Substitutions in an antibody against a nucleotidyltransferase domain protein

The target is a polymerase beta nucleotidyltransferase domain-containing protein from Oscillospiraceae.

Target sequence: MDKNEVLSLAKKYAADVRESLNVQSVILYGSQAKGNPTENSDIDIAVIVDDVSGDYLDSVALLWKLSRKVNADIEPILLTAADSDSGFLHTVRETGIAV

Starting antibody Fv, numbered sequentially along each chain: VH: EVQLVESGGGLVQPGGSLRLSCAASGFTLSNFAMNWVRQAPGKGLEWVGEIKDEGDGGTTHYAESVKGRFTISRDDSKNSLYLQMNSLKTEDTAVYYCARLVDSSKFRPHFENLDDPWGQGTTVTVSS VL: DIVMTQTPLSLSVTPGQPASISCKSSQSLLDKDGYNELNWVLQKPGQSPQRLIYEASNRLSGVPDRFSGSGSGTDFTLKISRVEAEDVGVYYCMQSLTRLTFGQGTKLEIK

Predicted starting complex, target first:
Amino acid sequence: MDKNEVLSLAKKYAADVRESLNVQSVILYGSQAKGNPTENSDIDIAVIVDDVSGDYLDSVALLWKLSRKVNADIEPILLTAADSDSGFLHTVRETGIAV
Amino acid sequence: EVQLVESGGGLVQPGGSLRLSCAASGFTLSNFAMNWVRQAPGKGLEWVGEIKDEGDGGTTHYAESVKGRFTISRDDSKNSLYLQMNSLKTEDTAVYYCARLVDSSKFRPHFENLDDPWGQGTTVTVSS
Amino acid sequence: DIVMTQTPLSLSVTPGQPASISCKSSQSLLDKDGYNELNWVLQKPGQSPQRLIYEASNRLSGVPDRFSGSGSGTDFTLKISRVEAEDVGVYYCMQSLTRLTFGQGTKLEIK
Repeated sequence: MDKNEVLSLAKKYAADVRESLNVQSVILYGSQAKGNPTENSDIDIAVIVDDVSGDYLDSVALLWKLSRKVNADIEPILLTAADSDSGFLHTVRETGIAV
Repeated sequence: EVQLVESGGGLVQPGGSLRLSCAASGFTLSNFAMNWVRQAPGKGLEWVGEIKDEGDGGTTHYAESVKGRFTISRDDSKNSLYLQMNSLKTEDTAVYYCARLVDSSKFRPHFENLDDPWGQGTTVTVSS
Repeated sequence: DIVMTQTPLSLSVTPGQPASISCKSSQSLLDKDGYNELNWVLQKPGQSPQRLIYEASNRLSGVPDRFSGSGSGTDFTLKISRVEAEDVGVYYCMQSLTRLTFGQGTKLEIK
């Protein structure tokens, strides 16, 4: 799968997510964003929200449900404002592609 | 708040049938794999069966001891899980729990707050 | 089905002393990603069960750090470094690699 196909899938996923959650940003990260994927590489997507109303795990389950509708290689994570001090979120924002 | 409440237990004769219910609140039941687990008097926990989340096709799996006799189903409009028990035997006597036993692999690597709600249990007694 | 074998089946421990529970599986619990699908569950008297440990060694939120899990493949251990009165109950290992199966349980009592 080439980079343009990956980016198209990520944008389609982000659109579906925005219909279901109030997101701050959606970021393609990992090897796909860095340009060094293998044929077996996942499509790593971070979904960043200010806060989660209701059950946090229910929101995570929704992200996986949406990923299966778009492409099975999409692996989502859900990040909140509480993650703003983490080195991981900083790395995602510095190396990822906003979609 | 996340909660599970079982109901429908009671006394039944061998060969009889009983339907257990598990009402979920605070989460969308069809988004998760759900499990029935039982505990015979003075005994340990025994897995009875599961129904997969809707995204995984909602398929069911059963312990060999109950296969062909028990059926797990889900009603999304009532956010409820069911266990239909047929051809009951005395060895089916137990407290029956429903549980959301979250698959940690779906929430790796950033999740440390696995919430595994269990109901309070409902008692099934199979006796002459 | 994967058979889970716990030892001992009963423990009587003086408060403040350590406790150790062994769990052995009939086959490896390593998943395709290299994680051990082994869990520890506690049922306190009169309560529903609750998970304490997932993936062999990871504590759920709210579980005291005196509880620790270890092991890999087929051999696993739950340790309580300093047993407290609130720790009484029955401890089960549970594999989640395939269809869930439980060990026989280990009853922990204070003497």

All structures and binding effects here come from computation rather than experiment.

Problem 1. Each step modifies the parent, the best design so far. The starting parent has no reliable placement on the target, so its contacts are unknown. What does heavy N31R in CDR-H1 do?

Solution. Predicted binding is essentially unchanged, and the parent stays. The placement remains uncertain with the longer, positive side chain.

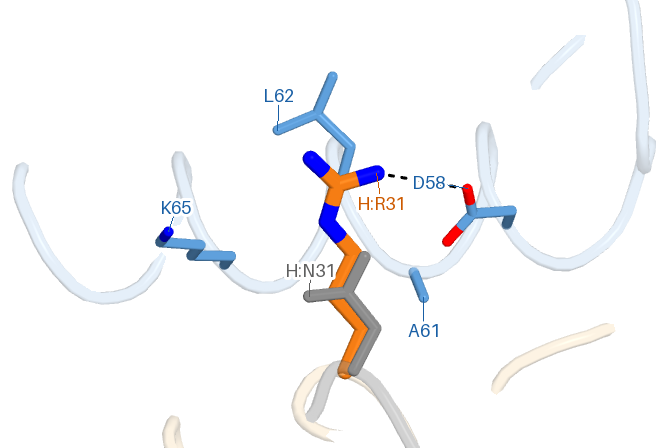
Heavy N31R, with the old side chain in gray, the new one in orange, and target D58, A61, L62 and K65 in blue. These views use one predicted model apiece and draw its polar contacts as dashes; the description keeps to bonds found in a majority of the models.

Problem 2. Heavy N113Y puts an aromatic ring into CDR-H3 of the same parent. How does it fare?

Solution. It makes no appreciable difference to predicted binding and is not kept. There is still no dependable interface to inspect.

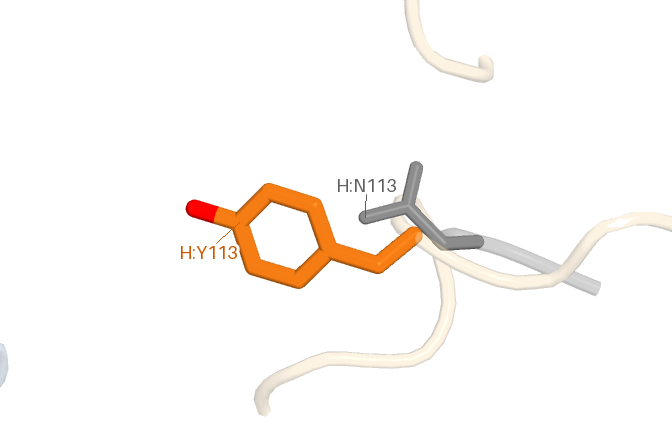
Heavy N113Y, with no target residue near enough to draw.

Problem 3. What follows from combining heavy F27Y and N31D in CDR-H1 with heavy G55E and D56M in CDR-H2?

Solution. The set is predicted to diminish binding and is dropped. With the docking unresolved, no particular substitution or contact can be blamed.

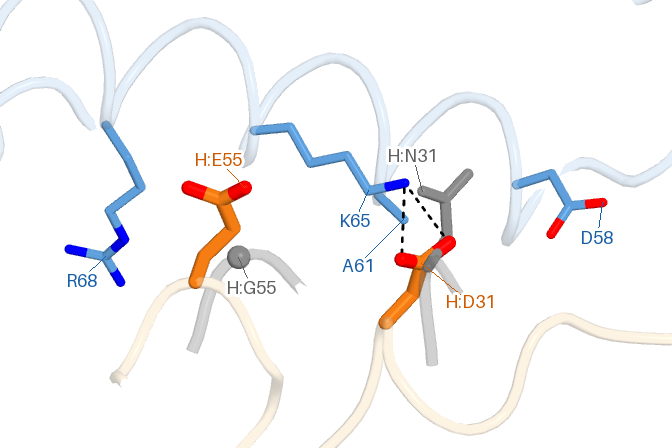
Heavy N31D and G55E with target D58, A61, K65 and R68.

Problem 4. Heavy N31K exchanges a neutral amide for a flexible, positive side chain. What is the effect?

Solution. Lysine is predicted to diminish binding, so the parent stands. The structure is too uncertain to explain why lysine and arginine differ here.

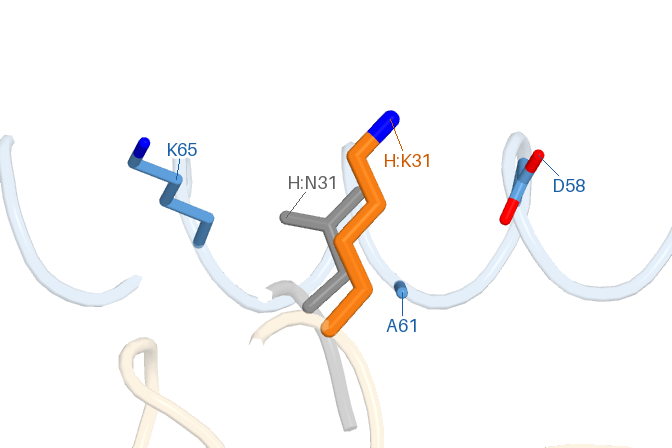
Heavy N31K with target D58, A61 and K65.

Problem 5. Heavy F111Y, N113Y and L114V give CDR-H3 two tyrosines and a shorter aliphatic side chain. How does this compare with the parent?

Solution. Predicted binding stays about level, and the antibody still lacks a clear placement. None of the three is retained.

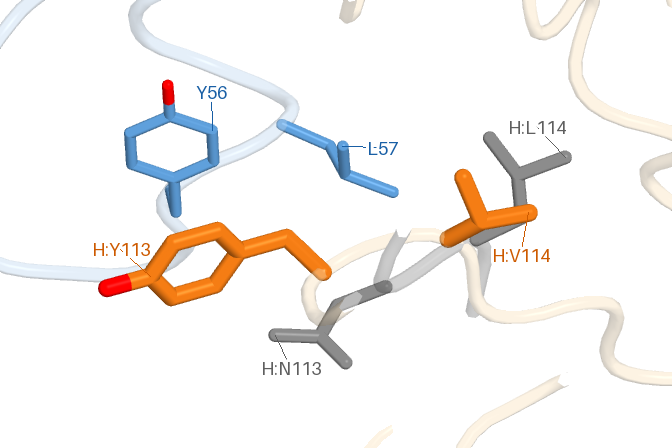
Heavy N113Y and L114V with target Y56 and L57.

Problem 6. Heavy P109R and F111M replace two CDR-H3 rings with flexible side chains. What happens?

Solution. The pair is predicted to boost binding and enters the parent. The antibody now adopts a well-defined position, with heavy R109 against target I77, while heavy M111 makes no lasting contact. Removing proline may let the loop fit the surface, but this step cannot separate the two substitutions.

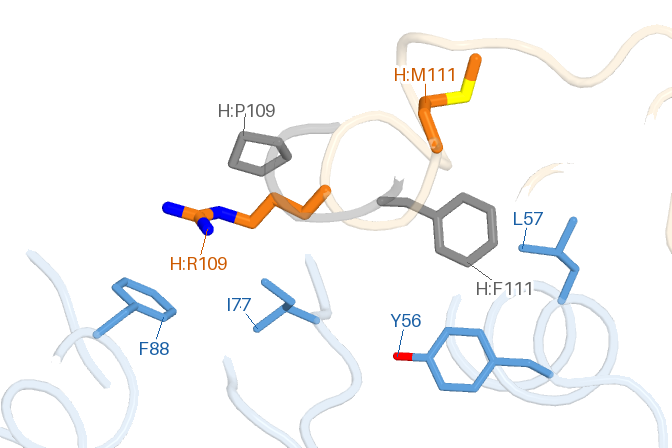
Heavy P109R and F111M with target Y56, L57, I77 and F88.

Problem 7. Heavy F27 grazes target D55 and D58. In CDR-H3, heavy H110 hydrogen-bonds to target Y56 and lies against Y56, V60 and L78. What do heavy F27K and H110L do?

Solution. They are predicted to diminish binding sharply and are discarded. The placement becomes unreliable again. Leucine cannot supply histidine's side-chain hydrogen bond, which may matter, although losing the ring at heavy 27 could also contribute.

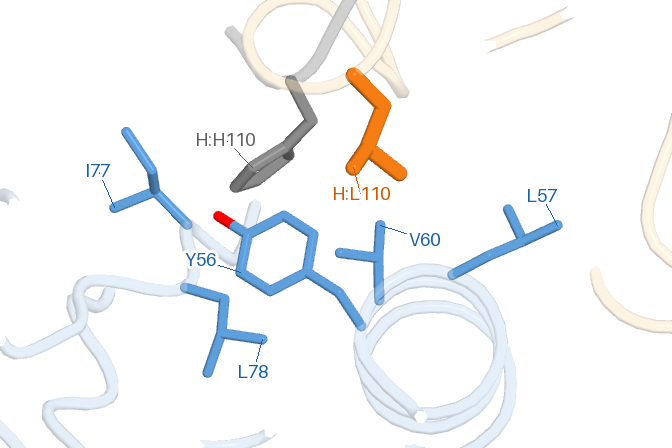
Heavy H110L with target Y56, L57, V60, I77 and L78.

Problem 8. Heavy K106 in CDR-H3 rests on target W64, hydrogen-bonds to it through the backbone, and sits near the like-charged target R68. Does heavy K106R matter?

Solution. Arginine is predicted to boost binding and is carried forward. Its contacts match lysine's, but heavy F27 now meets target D58, and heavy N31 gains contact with target L62 and a hydrogen bond to K65. The flat guanidinium group may suit tryptophan better, though the local contacts do not establish this.

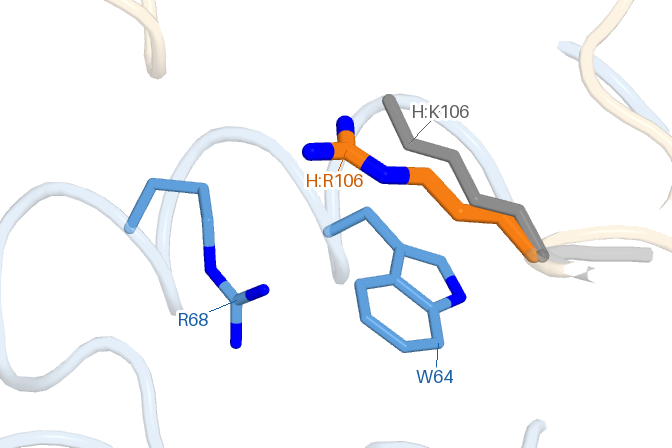
Heavy K106R with target W64 and R68.

Problem 9. Heavy F27 lies against target D58. What is the effect of heavy F27L, which stays hydrophobic but removes the ring?

Solution. This step is predicted to diminish binding, so phenylalanine stays. Leucine only brushes target D55 and D58. Heavy R109 gains target F88, but heavy N31 loses its packing against target L62 and K65, and heavy E54 loses a salt bridge to target K69. The ring probably helps seat CDR-H1.

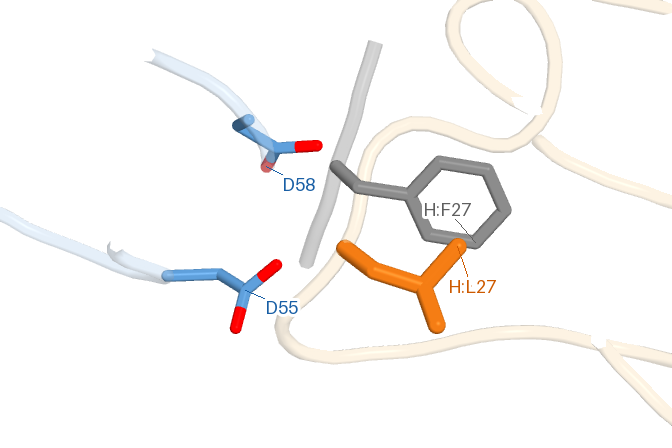
Heavy F27L with target D55 and D58.

Problem 10. Heavy N31 hydrogen-bonds to target D58 and K65 and contacts A61, L62 and K65. How does heavy N31S fare?

Solution. Serine is predicted to diminish binding and is set aside. It merely grazes target A61. Heavy D53 gains a salt bridge to target R68, but heavy F27 loses its packing against target D58, and heavy E54 its bridge to target K69. In this parent, the shorter side chain seems to give up contacts without enough compensation.

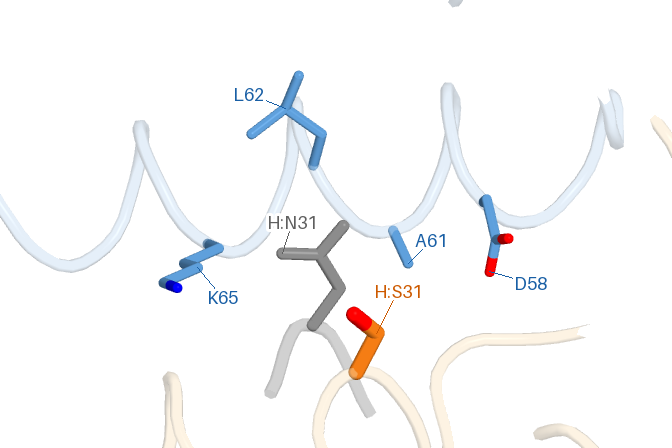
Heavy N31S with target D58, A61, L62 and K65.

Problem 11. Heavy N113 has no consistent contact with the target. What does heavy N113Y do in the present parent?

Solution. This time it is predicted to boost binding, and it is kept. The tyrosine settles against target Y56 and L57, a hydrophobic patch suited to a ring. The same substitution is neutral in step 2, so its value probably depends on CDR-H3 already being positioned.

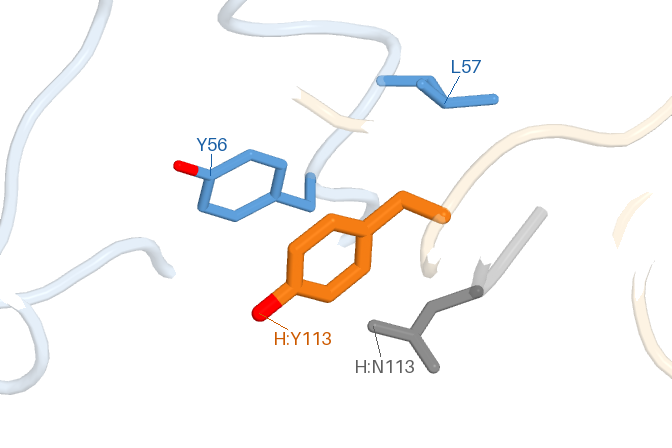
Heavy N113Y with target Y56 and L57.

Problem 12. Heavy G55 skims target K65, R68 and K69, while heavy S104 in CDR-H3 and light E37 in CDR-L1 make no lasting contact. What comes of heavy G55F, heavy S104D and light E37Y?

Solution. Together they are predicted to boost binding and join the parent. Only heavy F55 engages the target, at K65 and R68, perhaps covering their hydrocarbon stems. Elsewhere, heavy H110 gains target I77 and a hydrogen bond to the L78 backbone, while heavy F32 loses target A61 and heavy E54 its bridge to target K69. The credit belongs to the set.

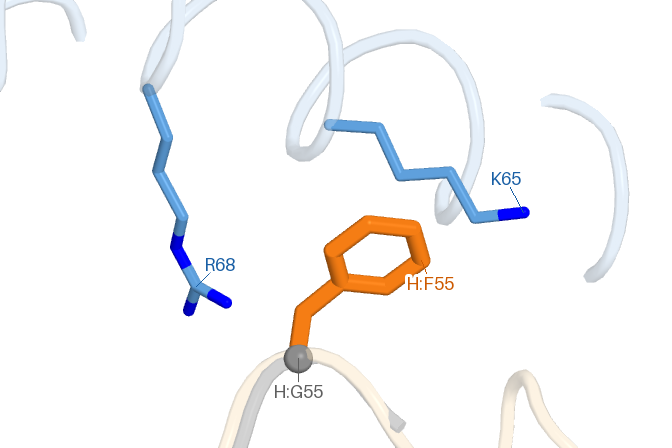
Heavy G55F with target K65 and R68, the old binder overlaid on the new pose.

Problem 13. Heavy N31 hydrogen-bonds to target D58 and K65, and heavy F55 covers target K65 and R68. Heavy D104 and M111 have no stable target partners. What do heavy N31G, F55L, D104S and M111F do?

Solution. The combination is predicted to boost binding and becomes the parent. Heavy G31 gives up the hydrogen bonds, but heavy L55 adds target W64 and a backbone hydrogen bond to R68. Heavy F27 and F32 regain target D58 and A61, respectively, while heavy S104 and F111 remain unengaged. Better packing may outweigh the lost bonds, though no substitution is tested alone.

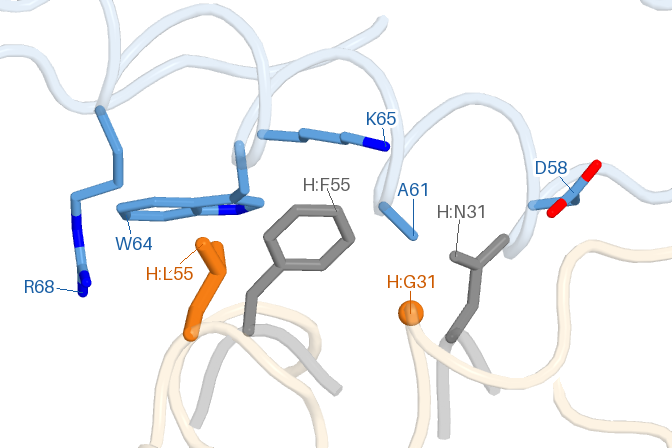
Heavy F55L and N31G with target D58, A61, W64, K65 and R68.

Problem 14. Heavy L55 spans target W64, K65 and R68, and heavy R106 rests on target W64. Heavy H110 contacts target Y56, V60 and I77 and hydrogen-bonds to the L78 backbone. How do heavy L55G, R106K and H110D fare?

Solution. They are predicted to diminish binding greatly, and the parent stands. Lysine keeps target W64, but glycine scarcely reaches the helix, and aspartate engages only target Y56. Heavy R100 also loses its salt bridge to target D55. Reduced packing at two sites, plus the reversal of step 8, plausibly explains the drop.

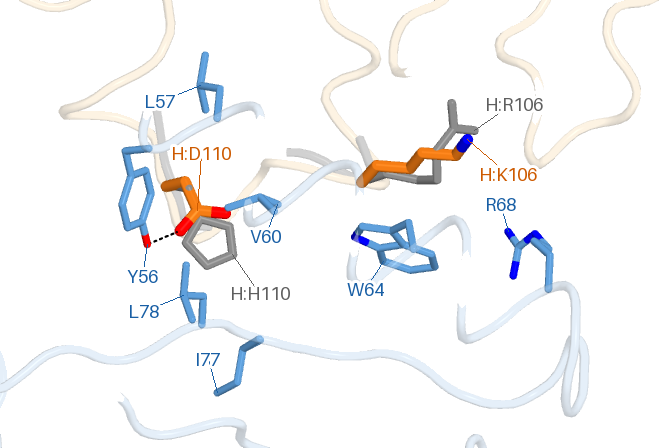
Heavy H110D and R106K with target Y56, V60, W64, R68, I77 and L78.

Problem 15. Heavy E54 in CDR-H2 forms a salt bridge with target K65. Heavy R109 hydrogen-bonds to target Y29 and touches I77, and heavy Y113 lies against target Y56. What follows from heavy E54D, R109P and Y113N?

Solution. The trio is predicted to diminish binding steeply and is rejected. Contacts with target I77 and Y56 survive, but the salt bridge and hydrogen bond disappear. Aspartate may be too short to reach, proline has no donor, and asparagine offers less surface than tyrosine. Their separate costs are unknown.

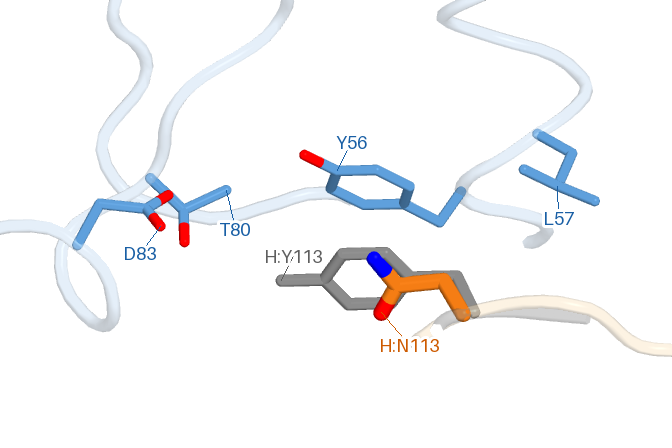
Heavy Y113N with target Y56, L57, T80 and D83.

Problem 16. Heavy G31 and L114 lightly touch target A61 and L57, respectively. Heavy H110 sits among target Y56, V60, I77 and L78, and light Y35 in CDR-L1 is unengaged. What do heavy G31N, H110Y and L114I do with light Y35N?

Solution. This set is predicted to diminish binding and is not adopted. Heavy N31 recovers its hydrogen bonds, and heavy Y110 keeps the bond to the target L78 backbone but shifts its packing from I77 to L78. The other two sites change little. Heavy F27 and F32 lose target D58 and A61, and heavy R106 loses its backbone bond to target W64, suggesting a poorer overall fit.

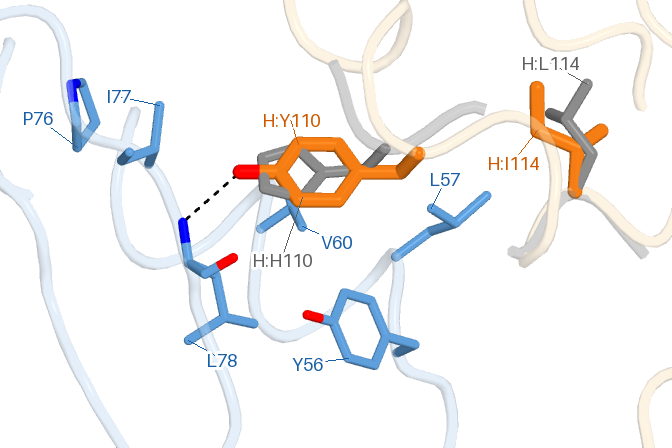
Heavy H110Y and L114I with target Y56, L57, V60, P76, I77 and L78.

Problem 17. In CDR-H1, heavy G26 grazes target D55 and D58, and heavy F32 covers target L57, D58 and A61. Heavy L55 spans target W64, K65 and R68, and heavy V102 in CDR-H3 meets target L57. What about heavy G26A, F32V, L55W and V102L?

Solution. These are predicted to diminish binding severely, so none is kept. The antibody shifts: heavy V32 makes no lasting contact, heavy W55 retains only target K65, and heavy V2 and R100 lose target D55. New contacts with target D83 and F88 do not compensate. Too little bulk at heavy 32 and too much at heavy 55 is one possible reading.

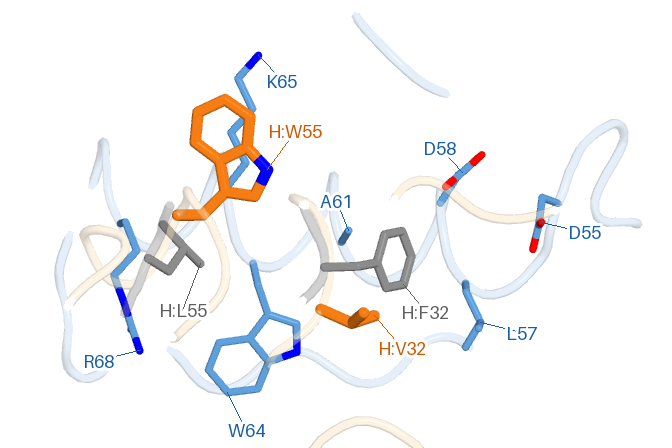
Heavy L55W and F32V with target L57, D58, A61, W64, K65 and R68.

Problem 18. Heavy L55 touches target W64, K65 and R68, with a backbone hydrogen bond to the last. Does its isomer, introduced by heavy L55I, behave differently?

Solution. Predicted binding is about the same, and leucine stays. Isoleucine lacks the hydrogen bond but still covers target W64 and R68, while heavy E54 leans against target K65. Either branching pattern appears acceptable.

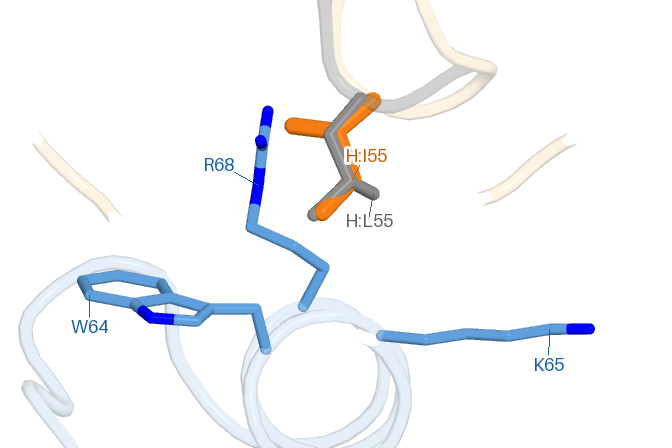
Heavy L55I with target W64, K65 and R68.

The best design overall comes from step 13. It carries heavy N31G, G55L, K106R, P109R and N113Y and light E37Y, which together are predicted to boost binding greatly over the start.

Final sequence: VH: EVQLVESGGGLVQPGGSLRLSCAASGFTLSGFAMNWVRQAPGKGLEWVGEIKDELDGGTTHYAESVKGRFTISRDDSKNSLYLQMNSLKTEDTAVYYCARLVDSSRFRRHFEYLDDPWGQGTTVTVSS VL: DIVMTQTPLSLSVTPGQPASISCKSSQSLLDKDGYNYLNWVLQKPGQSPQRLIYEASNRLSGVPDRFSGSGSGTDFTLKISRVEAEDVGVYYCMQSLTRLTFGQGTKLEIK

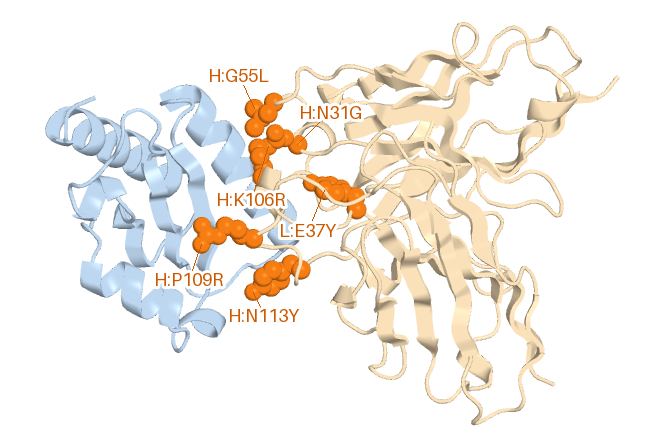
The final complex, with the target pale blue, the binder pale orange, and side chains that differ from the start as orange spheres.

The predictions favor a heavy-chain surface that lays rings and aliphatic groups along the target's helical stretch from Y56 to R68. Heavy F27, F32, V102, F107 and Y113 cover target Y56, L57, D58, V60 and A61. Around target W64, they favor arginine over lysine at heavy 106 and a medium-sized aliphatic side chain, leucine or isoleucine, at heavy 55. Heavy H110 supplies a compact, polar ring linking this helix to the target strand at I77 and L78.

Long charged side chains complete the modelled interface: heavy E54 pairs with target K65, heavy R100 with target D55, and heavy R109 hydrogen-bonds to target Y29. Hydrogen bonds from heavy 31 appear dispensable when the surrounding packing is good.

Single substitutions argue against leucine at heavy 27 and serine or lysine at heavy 31. Combined substitutions argue, less directly, against proline at heavy 109, replacing heavy H110, shortening heavy F32 or E54, and glycine or tryptophan at heavy 55.